Engineer: A phenylalanine on a target loop sits in the middle of this site, with a tyrosine and several arginines around it. The target is a rhodanese from Betaproteobacteria: MELNSVIERIKTRAIEASLPYFGASTSIETQFIQTNASSAFIVDVRTRAEWIYVGSVPGSIQIEWQSFPTGELNRGFLDQLQQAVPADAYVLFLCRSGARSHAAASLASNAGFSKAINVIDGFEGDKDTSGHRGNTAGWKFSGLPWVQS

The starting minibinder is: MKKKTSPRTKKILRRLLRKIRRLLKEKKYDELFDIMLDMQDDEPVEADEGGSFKFSELSEEDQKEVLELFMEVIKAMEKIKPGLFPR

Backbone model:
């Protein structure tokens, strides 16, 4: 795998899906970019309960998109993001299965994060036909490094 | 003007509430947490024996009943892992 090829692939995916941010990445592509790019950050936008109970990505920056259990949006999200990562870095937003991170990547792109990326398969991925997550896609399914408290 | 839960959705809701209480008694916290997250994201939640609904389809009264049961689940989970949920 080569970095420039991965970057072009995720850019093309976002363009073809008419997404309002720089790229749409799988978890495997995200780990590769984090490892090989000079300035790349994974921003985990899940709730604190998810980080603790489900697990988290080592070295990720953790900024909740919305609270649990109320679902209230984090009004300070953009300020927290701007304090945590440079605006010109690859910023890879990760959530449960892609929805919250899509919203976060869209907000960040509009605010000047020119390389905002949505991790489309998320930490746990979508449910399979039996209603269980982690069996079809996602960070955990891909066998990537994660920790649990 | 108050939104009402449809009779179909009300039947599914009652089955879901029984499912949540069973899972709580069985200490199936992984499954309980998944249900709560699905409802927070307004994703379809599935009851035993089929059928699904979204939290937003419920009347305010039925939403309150769901949230009260979630508080019981949250208290049980916090006893096992303190600090999971914001104050």
């Amino acid at each position: 795998m080569e970095l420039n090829s991965v970057i072009e692939r995720i850019k093309t995916r976002a363009i073809e899906a008419s997404l309002p941010y720089f790229g749409a990445s799988t978890s495997i592509e995200t780990q590769f970019i984090q490892t090989n790019a000079s300035s790349a950050f994974i921003v985990d936008v899940r709730t604190r309960a998810e980080w603790i109970y489900v697990g988290s990505v080592p070295g990720s920056i953790q900024i909740e998109w919305q609270s649990f259990p109320t679902g209230e949006l984090n009004r300070g999200f953009l300020d927290q993001l701007q304090q945590a990562v440079p605006a010109d870095a690859y910023v890879l937003f990760l959530c449960r299965s892609g929805a919250r991170s899509h919203a976060a990547a869209s907000l960040a792109s509009n605010a000047g994060f020119s390389k905002a990326i949505n991790v489309i398969d998320g930490f746990e991925g979508d449910k399979d036909t039996s209603g269980h997550r982690g069996n079809t896609a996602g960070w955990k399914f891909s066998g990537l490094p994660w920790v649990q408290s | 003007m108050k939104k009402k839960t449809s009779p179909r959705t009300k039947k599914i809701l009652r089955r879901l509430l029984r499912k949540i209480r069973r899972l709580l008694k069985e200490k199936k916290y992984d499954e309980l947490f998944d249900i709560m997250l699905d409802m927070q994201d307004d994703e379809p939640v599935e009851a035993d024996e089929g059928g699904s609904f979204k939290f937003s389809e419920l009347s305010e009264e039925d939403q309150k009943e769901v949230l009260e049961l979630f508080m019981e689940v949250i208290k049980a989970m916090e006893k096992i892992k303190p600090g999971l949920f914001p104050r």

Analyst: Structures and outcomes here are all computed, with nothing measured in a lab.

Engineer: Binder Phe85, in a loop, touches target Ala49 and Phe68. What's the verdict on F85L?

Analyst: Neutral in the prediction, so Phe85 stays. Leucine makes no lasting target contact, suggesting this ring is dispensable.

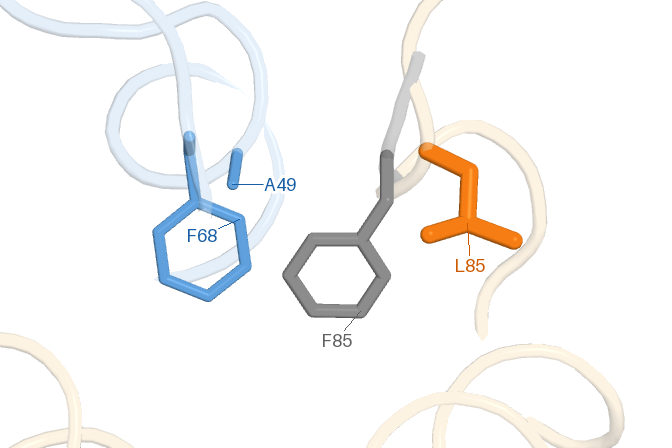
F85L beside target Ala49 and Phe68, with the old side chain gray, the new one orange and target residues blue. Here and below, any dashes link polar atoms that lie close in one sampled model; the text counts only contacts that most of the models share.

Engineer: Gln40, in the binder's second helix, touches target Phe68 and Gly71, hydrogen-bonding to the latter's backbone. With Q40M, which way would binding move?

Analyst: Sharply upward, the prediction says, making this the best design so far. Methionine reaches target Thr47, Gln66, Phe68, Pro69 and Arg100. Filling that space with a flexible, nonpolar chain probably outweighs the lost hydrogen bond.

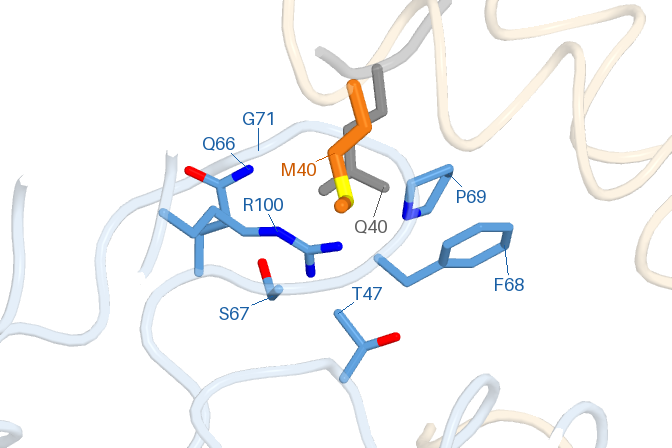
Q40M among target Thr47, Gln66, Phe68, Pro69 and Arg100.

Engineer: On that helix, Phe33 contacts target Ala49, Glu50, Tyr53, Val54 and Phe68, while Asp41 bonds with target Gln66 and Arg100. Where does the F33M and D41L mutant stand?

Analyst: Behind the best design so far in predicted binding. Met33 keeps only Tyr53 and Phe68, and Leu41 touches Arg100 without a salt bridge. Either loss could be responsible.

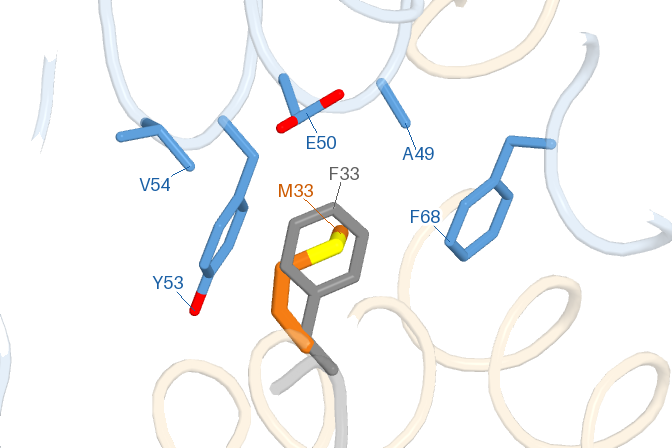
F33M with target Ala49, Glu50, Tyr53, Val54 and Phe68.

Engineer: Binder Met40 lies between target Thr47 and the Phe68 loop. Should M40L keep, gain or lose binding?

Analyst: It is expected to keep it, and Met40 stays. Leucine gives up Thr47 but adds target Gly71, apparently filling the space comparably.

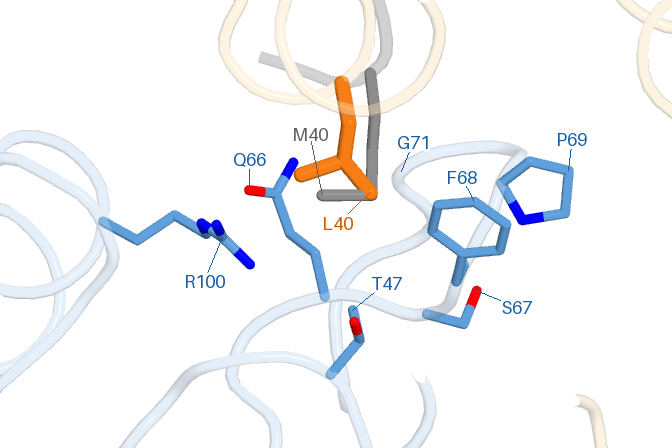
M40L near target Thr47, Gln66, Phe68, Pro69, Gly71 and Arg100.

Engineer: How does M40V, replacing that same methionine, affect the bound state?

Analyst: The modelled complex is destabilised. Valine reaches only target Phe68 and Pro69, so the position seems to need length as well as hydrophobicity.

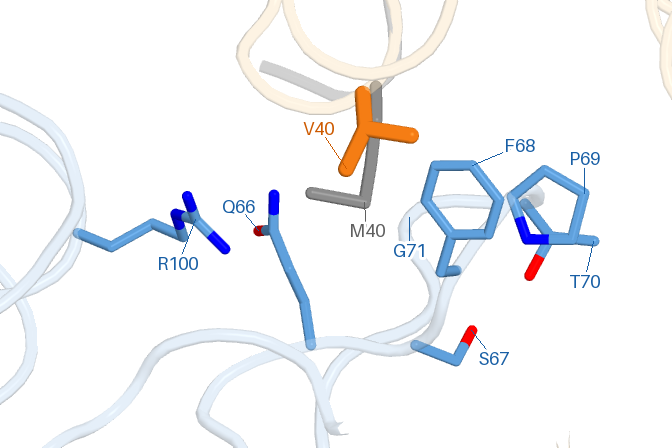
M40V facing the target loop from Gln66 to Gly71, and Arg100.

Engineer: Binder Asp41 bonds with target Gln66 and Arg100, while loop residue Phe55 has no stable target contact. Do D41E and F55R strengthen the hold?

Analyst: Yes, predicted binding improves, and both are carried forward. The longer Glu41 forms salt bridges with target Arg96 and Arg100, while Arg55 only grazes target Thr70. The extra bridge might help, but the substitutions come together, so neither earns sole credit.

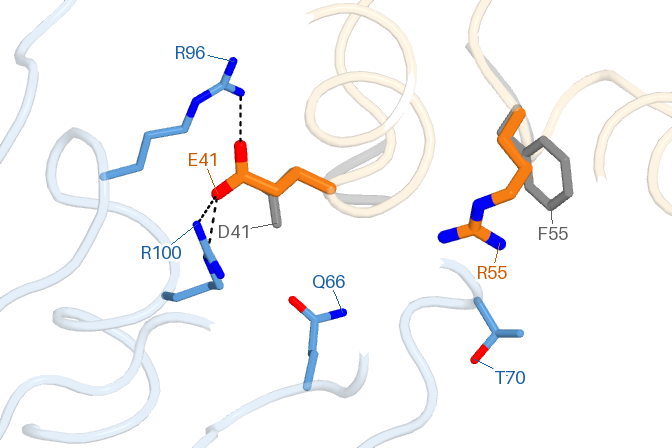
D41E and F55R with target Gln66, Thr70, Arg96 and Arg100.

Engineer: Binder Asp38 forms salt bridges with target Arg96, Lys127 and Arg133. What's the call on D38Y?

Analyst: Unfavourable, with weaker predicted binding. Tyrosine touches Arg96 and hydrogen-bonds to Lys127 and Arg133, but a neutral ring probably cannot replace a carboxylate in this positive cluster.

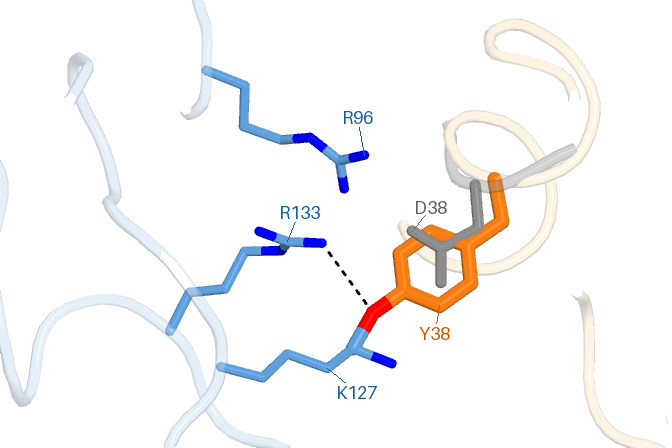
D38Y beside target Arg96, Lys127 and Arg133.

Engineer: Leu67, in the binder's third helix, rests against target Thr70. Where would L67Y take binding?

Analyst: Nowhere much in the prediction, so Leu67 stays. Tyrosine also touches Thr70, and its bulk finds no new partner.

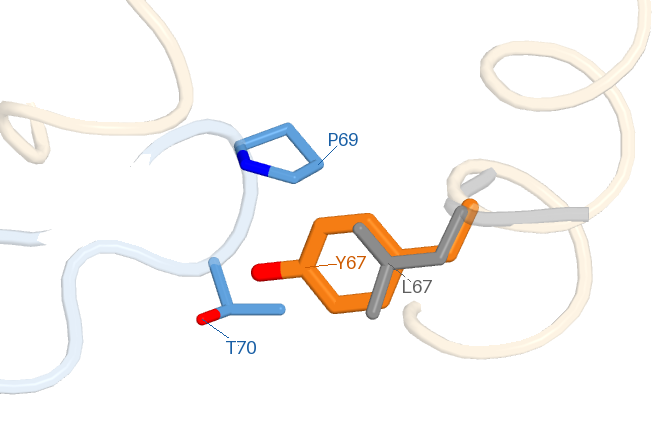
L67Y near target Pro69 and Thr70.

Engineer: Binder Phe33 spans target Ala49, Glu50, Tyr53, Val54 and Phe68. How does F33L compare with the best design so far?

Analyst: It trails in predicted binding. Leucine keeps only Tyr53 and Phe68, and binder Asp30 loses its hydrogen bonds to Tyr53. Hydrophobicity alone seems insufficient here.

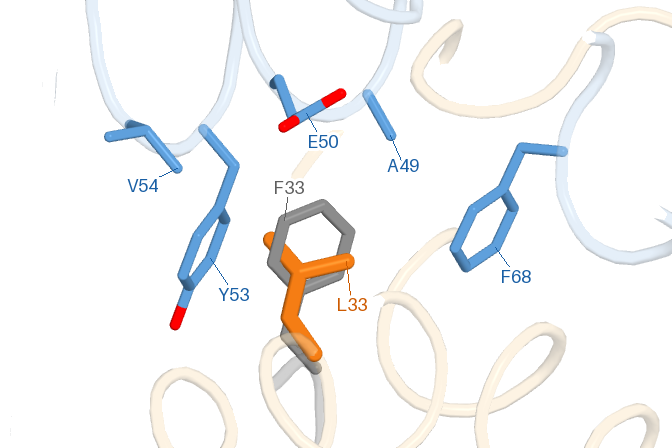
F33L with target Ala49, Glu50, Tyr53, Val54 and Phe68.

Engineer: Binder Leu37 touches target Glu50, Phe68 and Arg96. Loop residue Lys81 touches target Ile52 and hydrogen-bonds to the target's Ser149 backbone. Do L37R and K81V keep, gain or lose binding?

Analyst: They are expected to keep it, and neither is adopted. Arg37 retains leucine's contacts and pairs with target Glu50 and Glu124, but sits near the positive Arg96 and Arg133. Val81 merely brushes Ile52. Gains and losses may cancel.

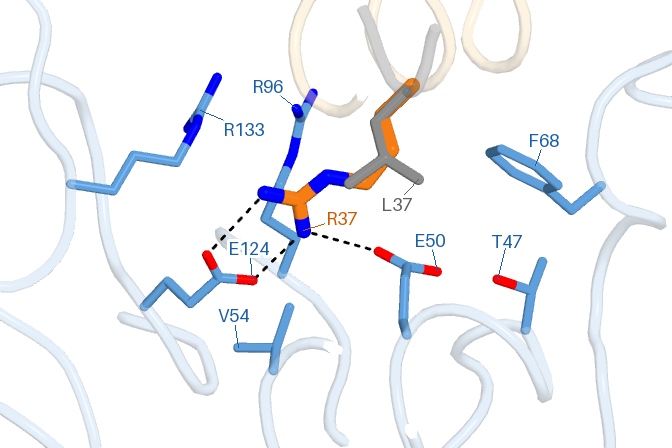
L37R among target Glu50, Phe68, Arg96, Glu124 and Arg133.

Engineer: Binder loop residue Lys54 has no persistent target contact. What does K54T do to the bound state?

Analyst: The modelled complex is about as stable, and Lys54 stays. Threonine makes no lasting contact either.

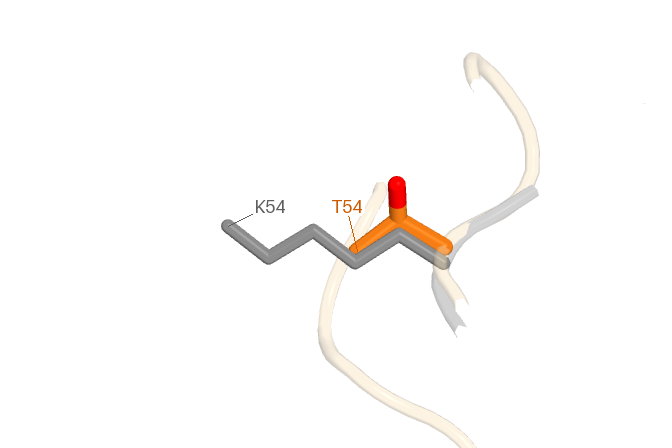
K54T, with no target residue close enough to draw.

Engineer: Binder Asp30 hydrogen-bonds to target Tyr53, and Leu37 meets target Glu50, Phe68 and Arg96. Do D30E and L37K tighten the grip?

Analyst: No, predicted binding gets much weaker. Glu30 hardly reaches Tyr53. Lys37 pairs with target Glu124, but leaves Phe68 and puts positive charge beside Arg96. The blame cannot be divided between them.

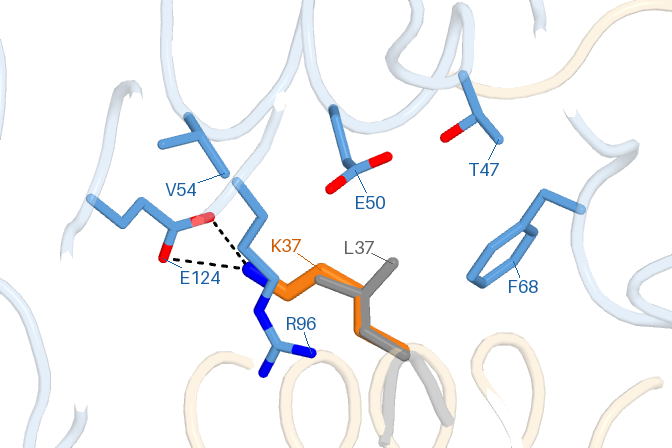
L37K near target Glu50, Phe68, Arg96 and Glu124.

Engineer: Binder Phe33 covers the patch around target Tyr53 and Phe68. What's the verdict on F33N?

Analyst: Very unfavourable in the prediction. Asparagine only skims target Tyr53, Val54 and Phe68, and is probably too small and polar for this largely nonpolar surface.

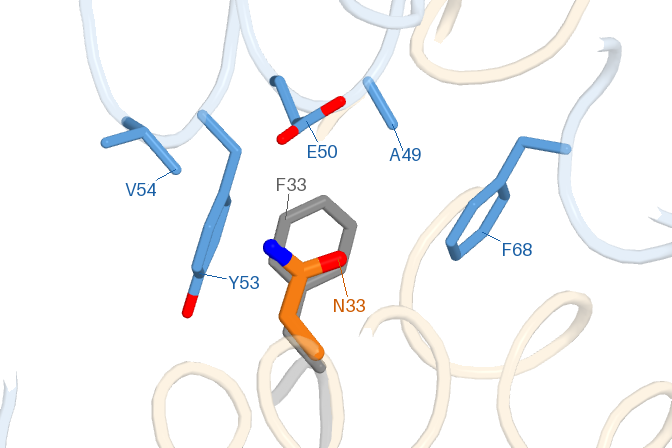
F33N facing target Ala49, Glu50, Tyr53, Val54 and Phe68.

Engineer: Binder Leu37 sits against target Glu50, Phe68 and Arg96. Which direction would L37Q move binding?

Analyst: Downward, according to the prediction. Glutamine keeps those neighbours and adds a hydrogen bond to Glu50, while binder Glu41 now lies near that same acid. The contacts do not clearly explain the drop.

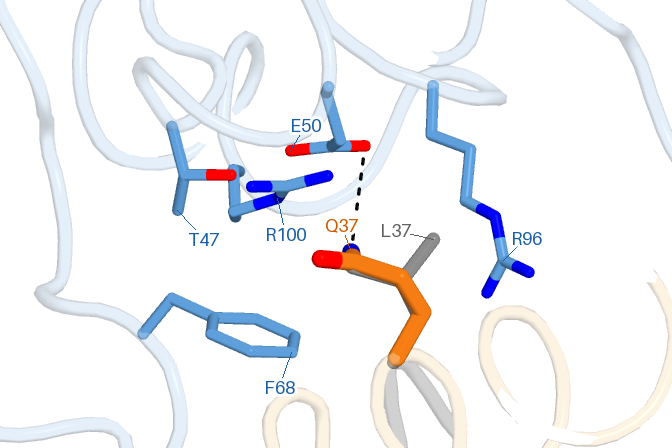
L37Q beside target Glu50, Phe68 and Arg96.

Engineer: Binder Glu41 bridges target Arg96 and Arg100. Where does the E41L mutant stand?

Analyst: Level in predicted binding with the best design so far, which keeps Glu41. Leucine still touches Arg100, and binder Arg55 gains a hydrogen bond to the target's Thr70 backbone. The salt bridges appear replaceable, which cautions against crediting them for the earlier gain.

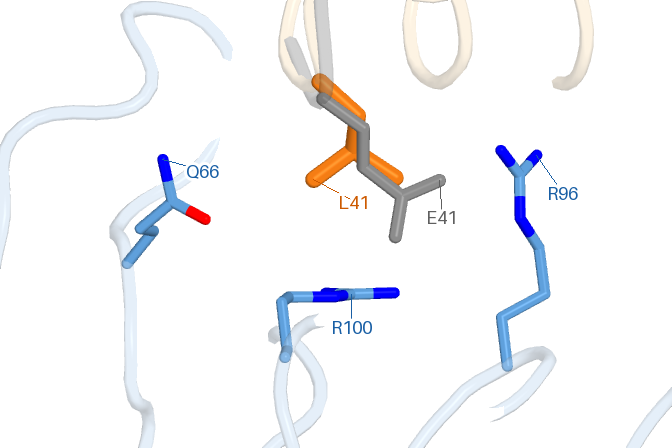
E41L with target Gln66, Arg96 and Arg100.

Engineer: Binder Leu37 touches target Glu50, Phe68 and Arg96, and Phe85 touches target Ala49 and Phe68. Should L37E with F85M keep, gain or lose binding?

Analyst: The mutant is expected to keep it and is not carried forward. Glu37 pairs with Arg96 as binder Asp34 loses that bridge, and it sits near the target's negative Glu50 and Glu124. Met85 makes no lasting contact. These mixed charges may offer either sign both a partner and a penalty.

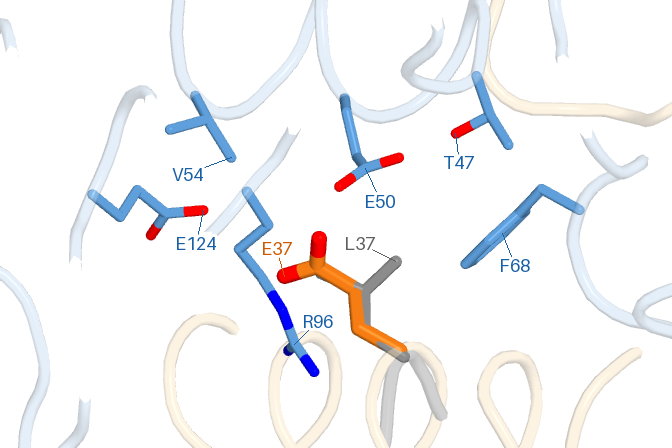
L37E among target Glu50, Phe68, Arg96 and Glu124.

Engineer: Binder Phe33 contacts both target aromatics, Tyr53 and Phe68, while Phe70 in the third helix grazes target Pro69. How do F33V and F70L affect the bound state?

Analyst: The modelled complex is strongly destabilised. Val33 loses target Val54 and Phe68, binder Asp30 loses its hydrogen bonds to Tyr53, and Leu70 has no stable target contact. That fits the other Phe33 results, though F70L may contribute.

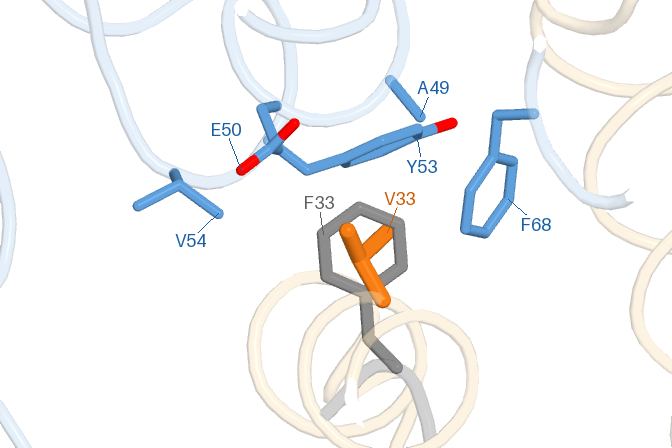
F33V with target Ala49, Glu50, Tyr53, Val54 and Phe68.

Engineer: In the binder's second helix, Tyr29 brushes target Tyr53 and Met36 touches target Phe68. Do Y29R and M36S strengthen binding?

Analyst: No, it is predicted to weaken. Arg29 and Ser36 keep the same partners, so the contacts leave this unexplained. Serine may cover Phe68 less well, but neither substitution is tested alone.

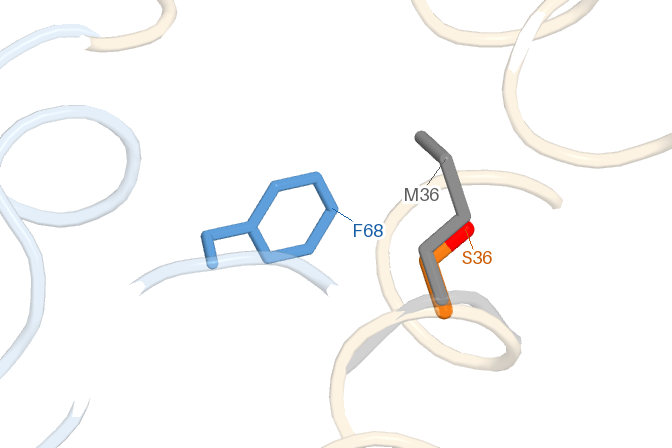
M36S beside target Phe68.

Engineer: Binder Tyr29 grazes target Tyr53, and Phe33 fills the patch from target Ala49 to Val54, plus Phe68. What's the call on Y29G with F33W?

Analyst: Unfavourable, with lower predicted binding. Trp33 keeps the patch except Val54, Gly29 remains marginal, and binder Asp30 loses its backbone hydrogen bond to Tyr53. Tryptophan may be too bulky, or glycine may loosen the helix.

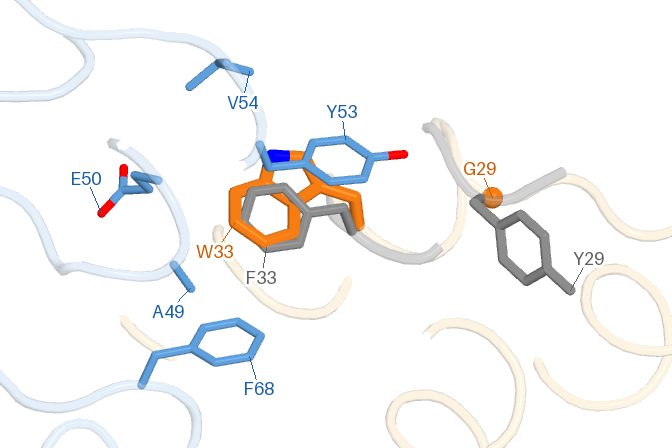
F33W and Y29G near target Ala49, Glu50, Tyr53, Val54 and Phe68.

Engineer: Which design comes out best overall?

Analyst: The one carrying Q40M, D41E and F55R, with a confidently modelled interface and far better predicted binding than the start: MKKKTSPRTKKILRRLLRKIRRLLKEKKYDELFDIMLDMMEDEPVEADEGGSFKRSELSEEDQKEVLELFMEVIKAMEKIKPGLFPR

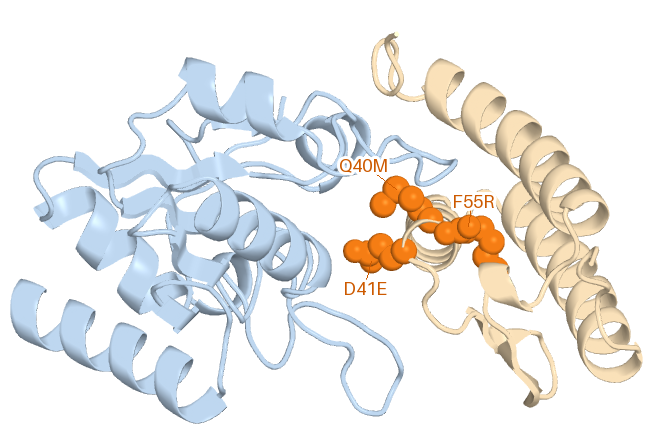
The final complex, target pale blue and binder pale orange, with side chains that differ from the start as orange spheres.

Engineer: So what does this target want from a binder?

Analyst: The predictions favour a helix that covers target Tyr53 and Phe68 and presents acids to the neighbouring basic cluster. Binder position 33 prefers phenylalanine, since every mutant replacing it does worse. Position 40 needs a long nonpolar chain, methionine or leucine, against target Phe68, Pro69 and Arg100. Position 38 favours aspartate facing target Arg96, Lys127 and Arg133.

Asp30 and Met36 are worth keeping, though their evidence comes from paired substitutions. Leucine is a safe choice at 37, where arginine and glutamate only break even in pairs. With Arg55 present, position 41 accepts glutamate or leucine, while 54, 67 and 85 tolerate the changes tried. The predictions argue against small or polar residues at 33, valine or glutamine at 40, glutamine at 37, and trading the charge at 38 for a tyrosine ring.